# Substitutions in a minibinder against BH2282

The target, BH2282 protein from Halalkalibacterium halodurans: MAGIGIVIYYAQNGKEFRIRENQVLQQIQDNNEAEYAALLALFQRLQALDVRHEDVTIYLDSLVVQKQASEEWPVYEMHYHTWLDRMEQIFSSLHLNVRYELISRENNQEADRLATQALEGTMVNSHAQKEGQHYK

The starting minibinder, 94 residues long: SAIRVYLSSLFGPFPSPLLSSVEVSEEEGEYDLDEVAELLRLAVSFLREFASSDGTELSQSMGVYDADGKPLLRITVKLLSDDDDEEEEEEEEQ

This is the structural model for those sequences.
């Protein structure tokens, strides 16, 4: 089970916008796969926005994913290759120039909070689900 | 022309099932027709992505905000649980 959070700052027609997205995913095997799922969701959103020929800087707080996605480290995990291939198909078709930058979790609070809120929202109120009435 | 993106993820315990809902924030009109068309295209793409996820996505939310932080579009979609929530709704409602 994984939660992901994404914040996109972009401009269109001289106006600036922010997109905030989060998801809860099942069938995720580890922390790094969750981060790759977030990357794919980002590129799917950029595709929906029809963003083309732009520089995209992606800030993330996973060292492994930053190094693997930027091709500074090899990727031996077969299940990450599927995510990477899907991402690259999208950003190549949009002619995006993608850069991955590592930042601390402290400097990534909005996205981290979105991921946390996604998981908390799905766990919401197991305890508050009492039949709503009690004898006390 | 530069796009900045911040990403985070958490890997954690299995959550409880949730009700499906879709909520779209009303926008009181400072936007021209081109802006409305773009927001609609985003909403349709968002719904198509969720529908095509084959159950891998348990929930998905997206919000679009202007430079002042005013919400322009908010969509939330979640998978319904099997019969448990429908049957015992006294908690979330119903």

The binder's first strand runs between two target strands, pairing with target Gly3 to Tyr9 on one side and target Asp55 to Tyr59 on the other. Its second strand and adjoining loops follow target Glu16 to Gln26, while its first helix lies beside target Lys15, Arg45 and Leu49.

All structures and effects on binding here are computed, so they are plausible estimates and not measurements. Each variant alters the baseline, the best design so far. Residues belong to the binder unless marked as the target's.

## Valine 64 to alanine, glutamate 91 to arginine

Val64, in the second strand, rests against target Ile19, while loop residue Glu91 has no lasting partner. What follows from shortening one and reversing the other's charge?

Prediction: The variant is inferior by the score and is dropped. It cannot be placed reliably on the target. Lost hydrophobic contact with target Ile19 is a plausible cause, though neither substitution is tested alone.

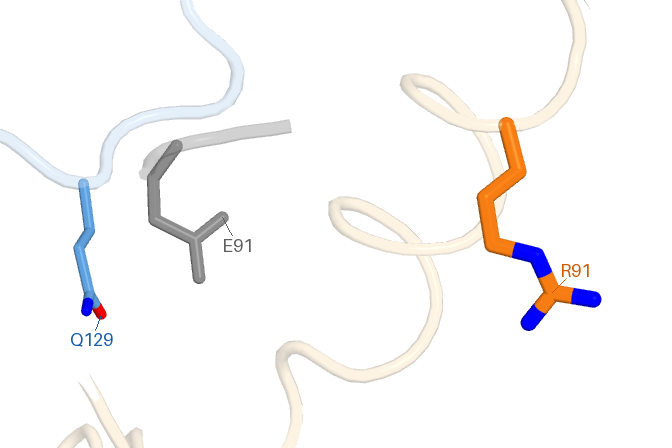
Glutamate 91 to arginine near target Gln129, overlaid on the baseline pose, with the old side chain gray, the new one orange and the target blue. In every panel, a dashed line is a polar contact in that particular model; the text counts only contacts that most of the models share.

## Glycine 63 to serine, aspartate 66 to glutamate

In the second strand, Gly63 pairs with the backbone of target Arg20, and Asp66 grazes target Glu16 and Phe17. How do slightly larger residues fare?

Prediction: The predicted effect is negative, so the baseline stays. No dependable binding arrangement emerges, leaving the cause unexplained.

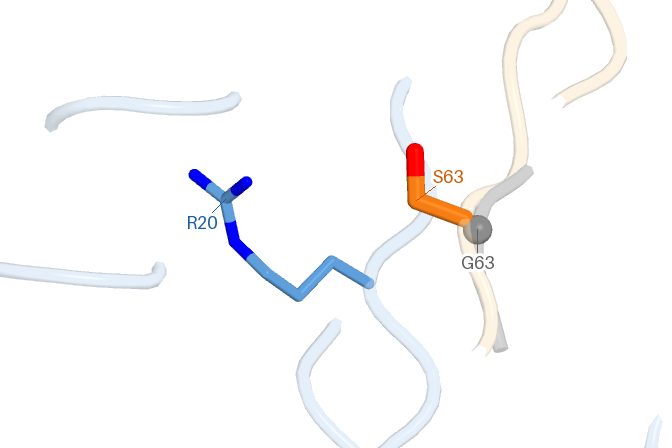
Glycine 63 to serine beside target Arg20.

## Leucine 7 to phenylalanine

Leu7, in the first strand, sits among target Ile6, Ala38, Leu39, Leu42 and Ile58. What does an aromatic ring do here?

Prediction: Predicted affinity rises, and Phe7 joins the baseline. It keeps those neighbors and the backbone hydrogen bonds to target Tyr59 and Asn108, and also reaches target Glu35 and Leu60. The ring probably fills this largely hydrophobic pocket more completely.

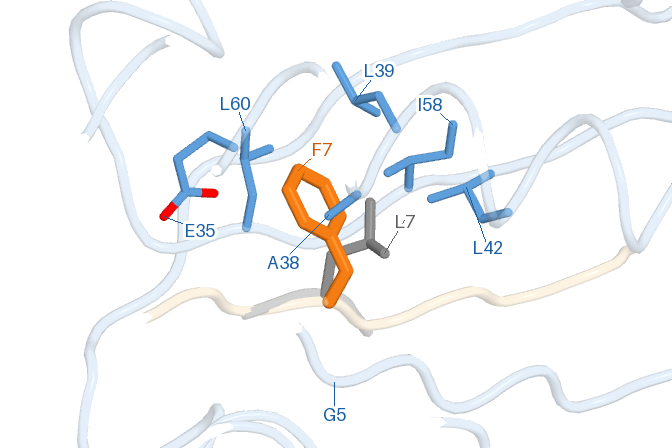
Leucine 7 to phenylalanine among target Glu35, Ala38, Leu39, Leu42, Ile58 and Leu60.

## Glutamate 57 to isoleucine, glycine 63 to alanine

Loop residue Glu57 lies against target Leu25, and Gly63 meets target Arg20 through the backbone. What happens with a nonpolar side chain at each?

Prediction: The pair is predicted to be advantageous and is carried forward. Both contacts persist, and the helix gains contacts with target Arg45 and Ala48. Isoleucine may suit a leucine neighbor better, and alanine may steady the strand, but their shares cannot be separated.

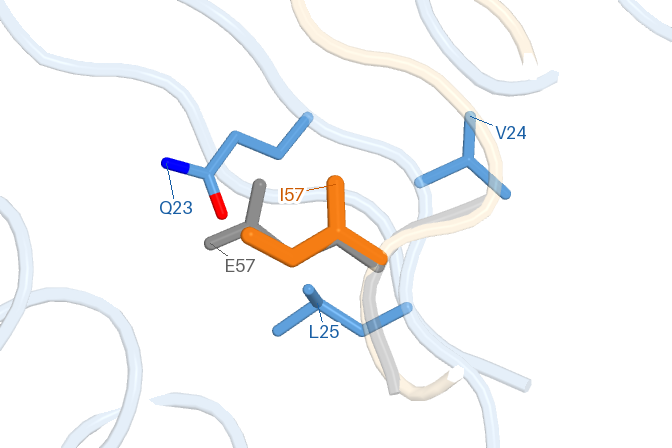
Glutamate 57 to isoleucine with target Gln23, Val24 and Leu25.

## Phenylalanine 7 to tyrosine, leucine 42 to valine, leucine 58 to tyrosine

Phe7 occupies its pocket, and the binder's helical Leu42 touches target Ile19, Arg45, Ala48 and Leu49. Second-strand Leu58 meets target Met1, Val24 and Gln26. How does this combination compare?

Prediction: Predicted affinity falls, and none of the three is kept. Both tyrosines retain the old contacts, with Tyr7 adding a hydrogen bond to target Glu35, but Val42 only brushes target Tyr10 and Leu49. Lost helix packing or the cost of burying a hydroxyl could be responsible.

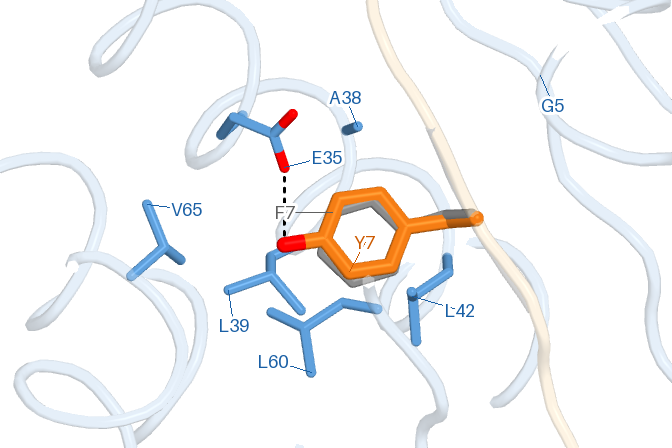
Phenylalanine 7 to tyrosine among target Glu35, Ala38, Leu39, Leu42 and Leu60.

## Glutamine 60 to aspartate, methionine 62 to glutamate

On the second strand, Gln60 hydrogen-bonds to target Glu21 and touches target Gln23, while Met62 lies over target Ile19 and Glu21. What is the effect of two acidic residues?

Prediction: This variant is far inferior by the score and is discarded, with no trustworthy pose to inspect. Both carboxylates would probably repel target Glu21, and target Ile19 would lose a hydrophobic partner.

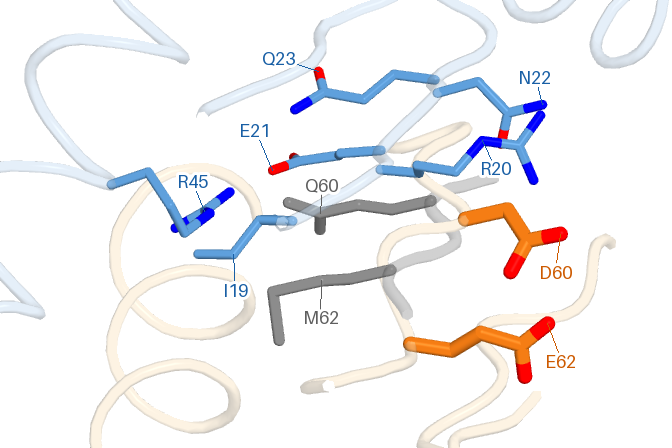
Glutamine 60 to aspartate and methionine 62 to glutamate, overlaid on the baseline pose, with target Ile19 to Gln23 and Arg45.

## Glutamate 38 to leucine, phenylalanine 46 to valine

From the helix, Glu38 contacts target Gln12 and Leu49, and Phe46 contacts target Glu21 and Arg45. What comes of removing a charge and a ring?

Prediction: The predicted effect is positive, and both substitutions enter the baseline. Leu38 nestles against target Tyr10, Phe17 and Leu49, whereas Val46 hardly reaches target Arg45. Leucine's fit to that hydrophobic patch is a likely reason, although new hydrogen bonds from Ser45 to target Arg45 and from Glu49 to target Gln23 may contribute.

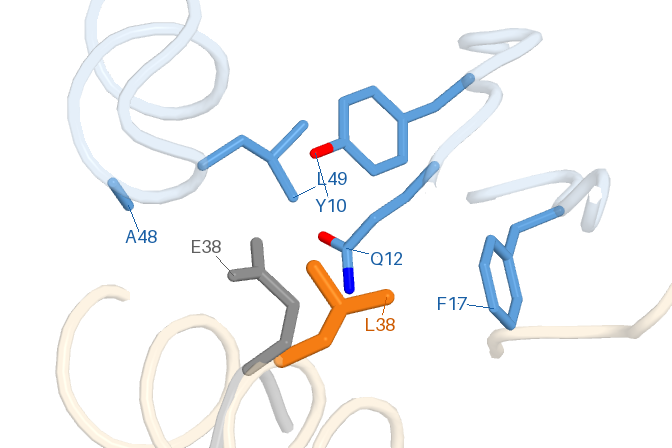
Glutamate 38 to leucine with target Tyr10, Gln12, Phe17, Ala48 and Leu49.

## Phenylalanine 11 to tryptophan, phenylalanine 14 to isoleucine, leucine 19 to tyrosine

Phe11 ends the first strand against target Ile28 to Asn31. In the next loop, Phe14 touches target Met1, Leu119, Met123 and Tyr135, and Leu19 skims target Asn125. Does rearranging this bulk matter?

Prediction: The score is about level, so the baseline stands. Trp11 adds a hydrogen bond to the backbone of target Ile28, Ile14 keeps only a faint contact with target Met1, and Tyr19 has no stable partner. Gains and losses may cancel, or each may be small.

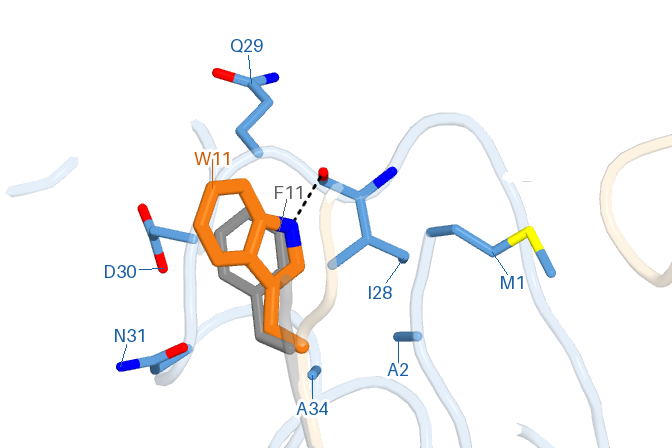
Phenylalanine 11 to tryptophan near target Met1 and Ile28 to Asn31.

## Serine 9 to alanine

First-strand Ser9 sits against target Ile4, Ala34 and Glu35, hydrogen-bonding to that glutamate. What happens without its hydroxyl?

Prediction: Alanine is predicted to be tolerated, but is not adopted. Ala9 still touches target Ala34 and Glu35, without the hydrogen bonds. Those bonds perhaps only repay the cost of taking the hydroxyl out of water.

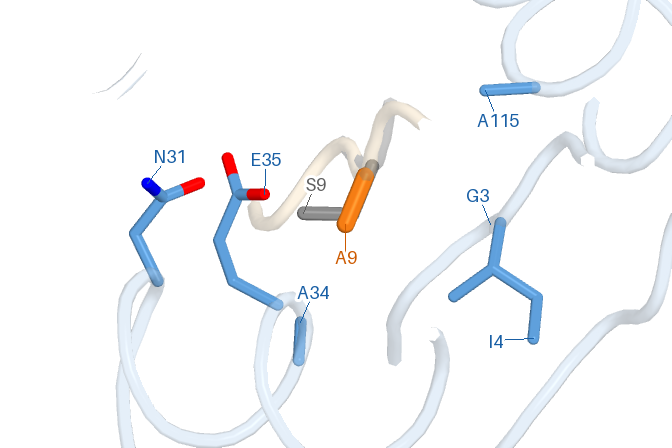
Serine 9 to alanine with target Ile4, Ala34 and Glu35.

## Isoleucine 57 to methionine

Ile57 leans on target Leu25 from its loop. How does a longer, unbranched side chain compare?

Prediction: Predicted affinity hardly moves, and Ile57 stays. Met57 touches target Gln23 as well as target Leu25, while Glu49 loses its hydrogen bond to that glutamine. Either nonpolar residue seems adequate here.

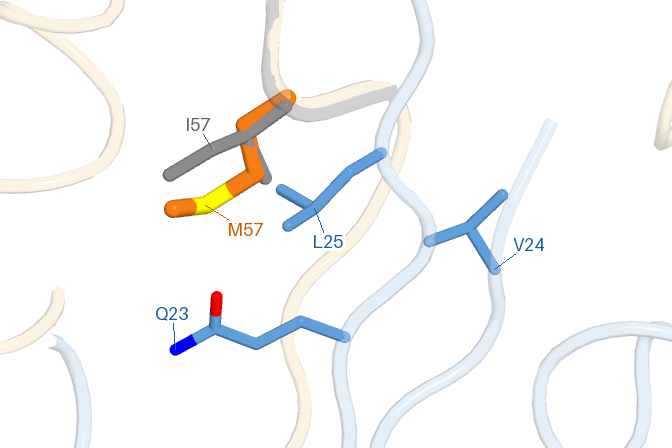
Isoleucine 57 to methionine beside target Gln23, Val24 and Leu25.

## Leucine 10 to isoleucine

Leu10, in the first strand, pairs with target Gly3 and faces a target helix at Ala115, Thr116 and Leu119. Does moving the side chain's branch point matter?

Prediction: The predicted effect is neutral, and leucine is retained. Ile10 makes the same contacts, suggesting that this surface accepts either shape.

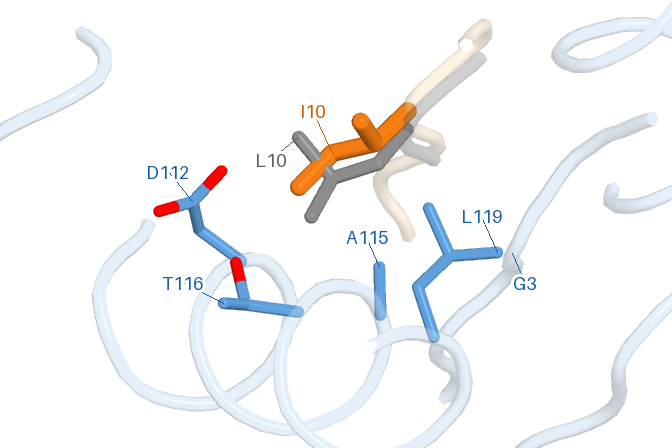
Leucine 10 to isoleucine with target Gly3, Ala115, Thr116 and Leu119.

## Serine 59 to tyrosine

Second-strand Ser59 holds target Val24 through backbone hydrogen bonding alone. What does a large ring change?

Prediction: The variant is roughly equal by the score and is set aside. Tyr59 keeps the pairing and adds side-chain contact with target Val24 and Ala118. The contacts do not explain why this brings no gain.

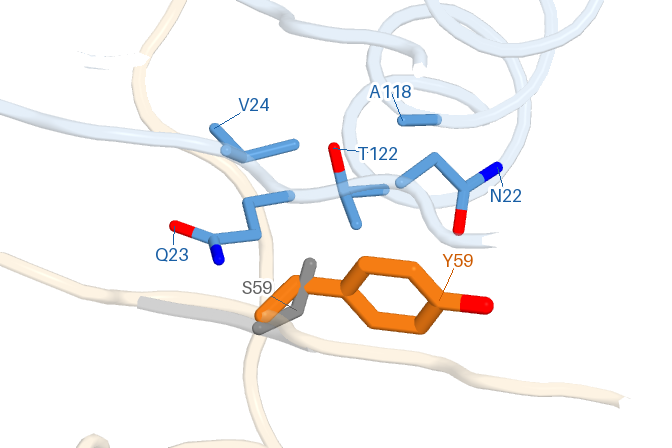
Serine 59 to tyrosine near target Val24, Ala118 and Thr122.

## Serine 9 to alanine, phenylalanine 14 to tyrosine

Ser9 hydrogen-bonds to target Glu35, and Phe14 meets target Met1, Leu119, Met123 and Tyr135. What if the strand loses a hydroxyl and the loop gains one?

Prediction: The pair is predicted to be tolerated, leaving the baseline unchanged. Ala9 fits against target Ile4, Ala34 and Glu35, while Tyr14 retains only target Leu119. The other contacts at position 14 appear to count for little.

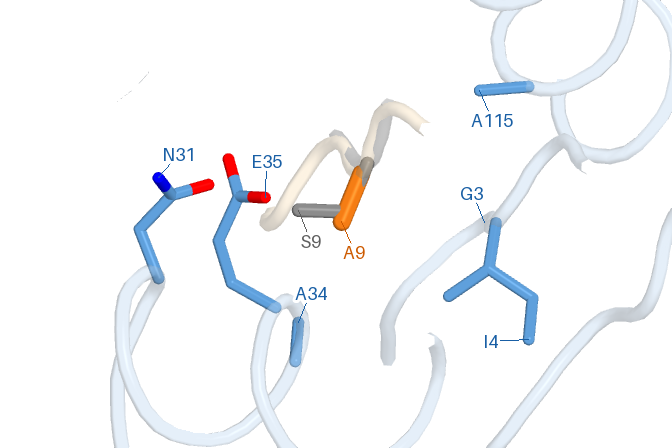
Serine 9 to alanine among target Ile4, Asn31, Ala34 and Glu35.

## Glutamate 93 to serine

Glu93, in the acidic tail, has no persistent contact with the target. Does removing its charge have an effect?

Prediction: Predicted affinity holds about steady, and Glu93 remains. Ser93 also finds no partner, presumably because it lies away from the interface.

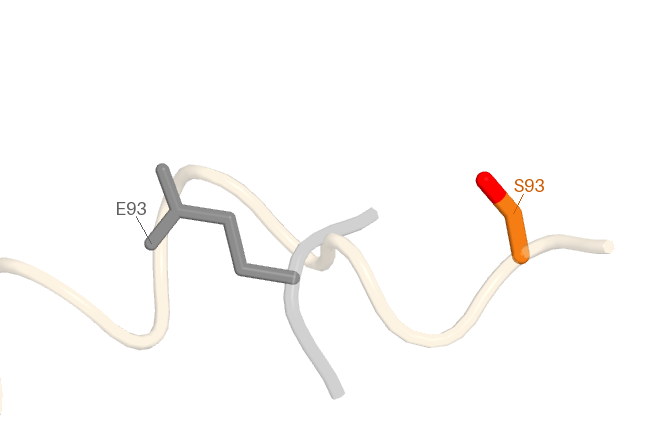
Glutamate 93 to serine, with the baseline laid onto the variant's pose and no target residue near enough to draw.

## Aspartate 34 to glycine, glutamate 35 to arginine, glutamate 90 to arginine

In the binder's helix, Asp34 lightly touches target Gln12 and Asn13, while binder Glu35 forms a salt bridge with target Lys15 and contacts target Phe17. Tail residue Glu90 has no regular partner. What follows from replacing all three acids?

Prediction: The predicted effect is negligible, and the acids stay. Gly34 and Arg35 only graze target Lys15, and Arg90 remains unengaged. The lost salt bridge may be worth little, as is common where water competes for the charges.

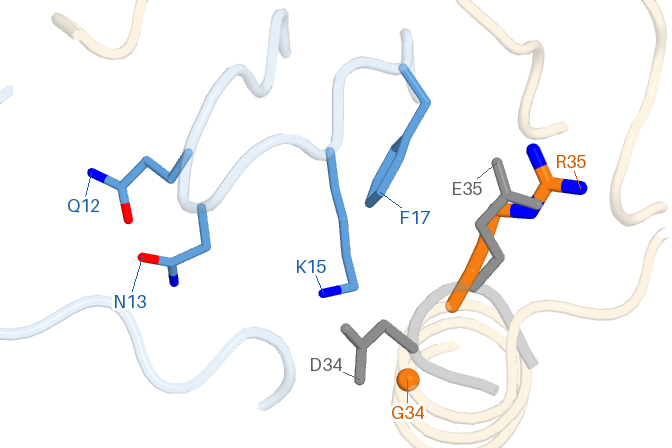
Glutamate 35 to arginine and aspartate 34 to glycine with target Gln12, Asn13, Lys15 and Phe17.

## Glutamate 49 to threonine, methionine 62 to leucine, alanine 63 to glutamate

Helix residue Glu49 forms a salt bridge with target Arg45 and a hydrogen bond with target Gln23, and sits near the like charge of target Glu21. Met62 touches target Ile19, Glu21 and Arg45, and Ala63 pairs with target Arg20. How does this set fare?

Prediction: The variant is superior by the score and becomes the baseline. Thr49 hydrogen-bonds to target Gln44 and Arg45, Leu62 covers target Ile19 and Glu21, and Glu63 adds a salt bridge to target Arg20. Relieved repulsion and the new charge pair may outweigh losses elsewhere, including Ile3's backbone pairing, but no single substitution can be credited.

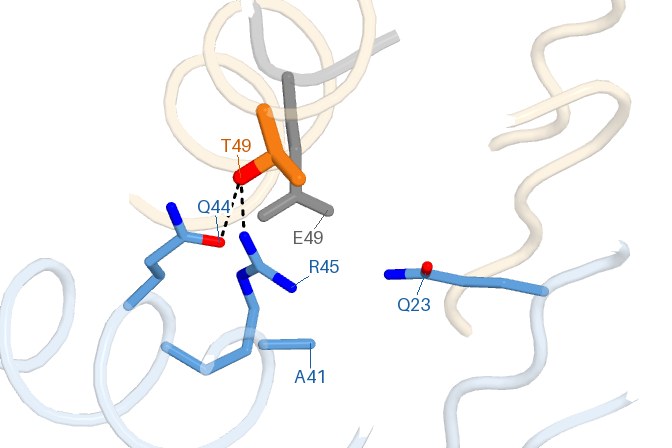
Glutamate 49 to threonine with target Gln23, Ala41, Gln44 and Arg45.

## What the target wants from a binder

The best design overall: SAIRVYFSSLFGPFPSPLLSSVEVSEEEGEYDLDEVALLLRLAVSVLRTFASSDGTILSQSLEVYDADGKPLLRITVKLLSDDDDEEEEEEEEQ

It carries Phe7, Leu38, Val46, Thr49, Ile57, Leu62 and Glu63. It is far superior to the start by the score, and its interface is predicted with confidence.

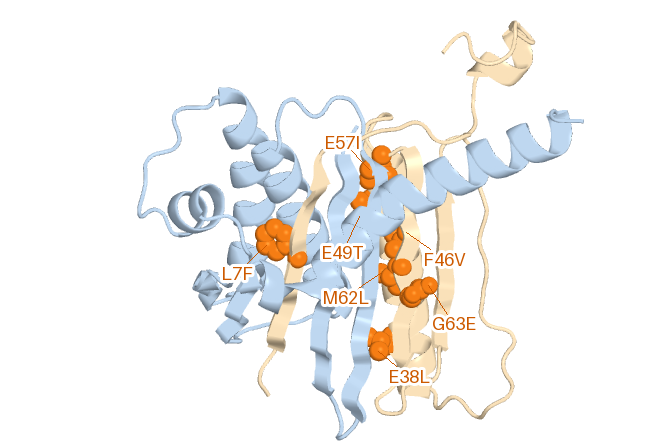
The whole final complex, target pale blue and binder pale orange, with side chains that differ from the start as orange spheres.

The predictions favor two strands paired with the target's backbone, around binder positions 4 to 10 and 58 to 65, supported by hydrophobic side chains. Phenylalanine in the pocket at position 7 is the one gain shown in isolation. Combined substitutions point to leucine at 38 and 42, nonpolar residues at 57 and 62, valine at 64, a neutral hydrogen-bonding residue at 49, and glutamate at 63 opposite target Arg20.

Positions 9, 10, 11, 14, 34, 35 and 59 appear tolerant of the replacements tried. The predictions argue most strongly against acids at 60 and 62 together, beside target Glu21. More tentatively, they discourage shrinking the side chains at 42 and 64, both of which meet target Ile19.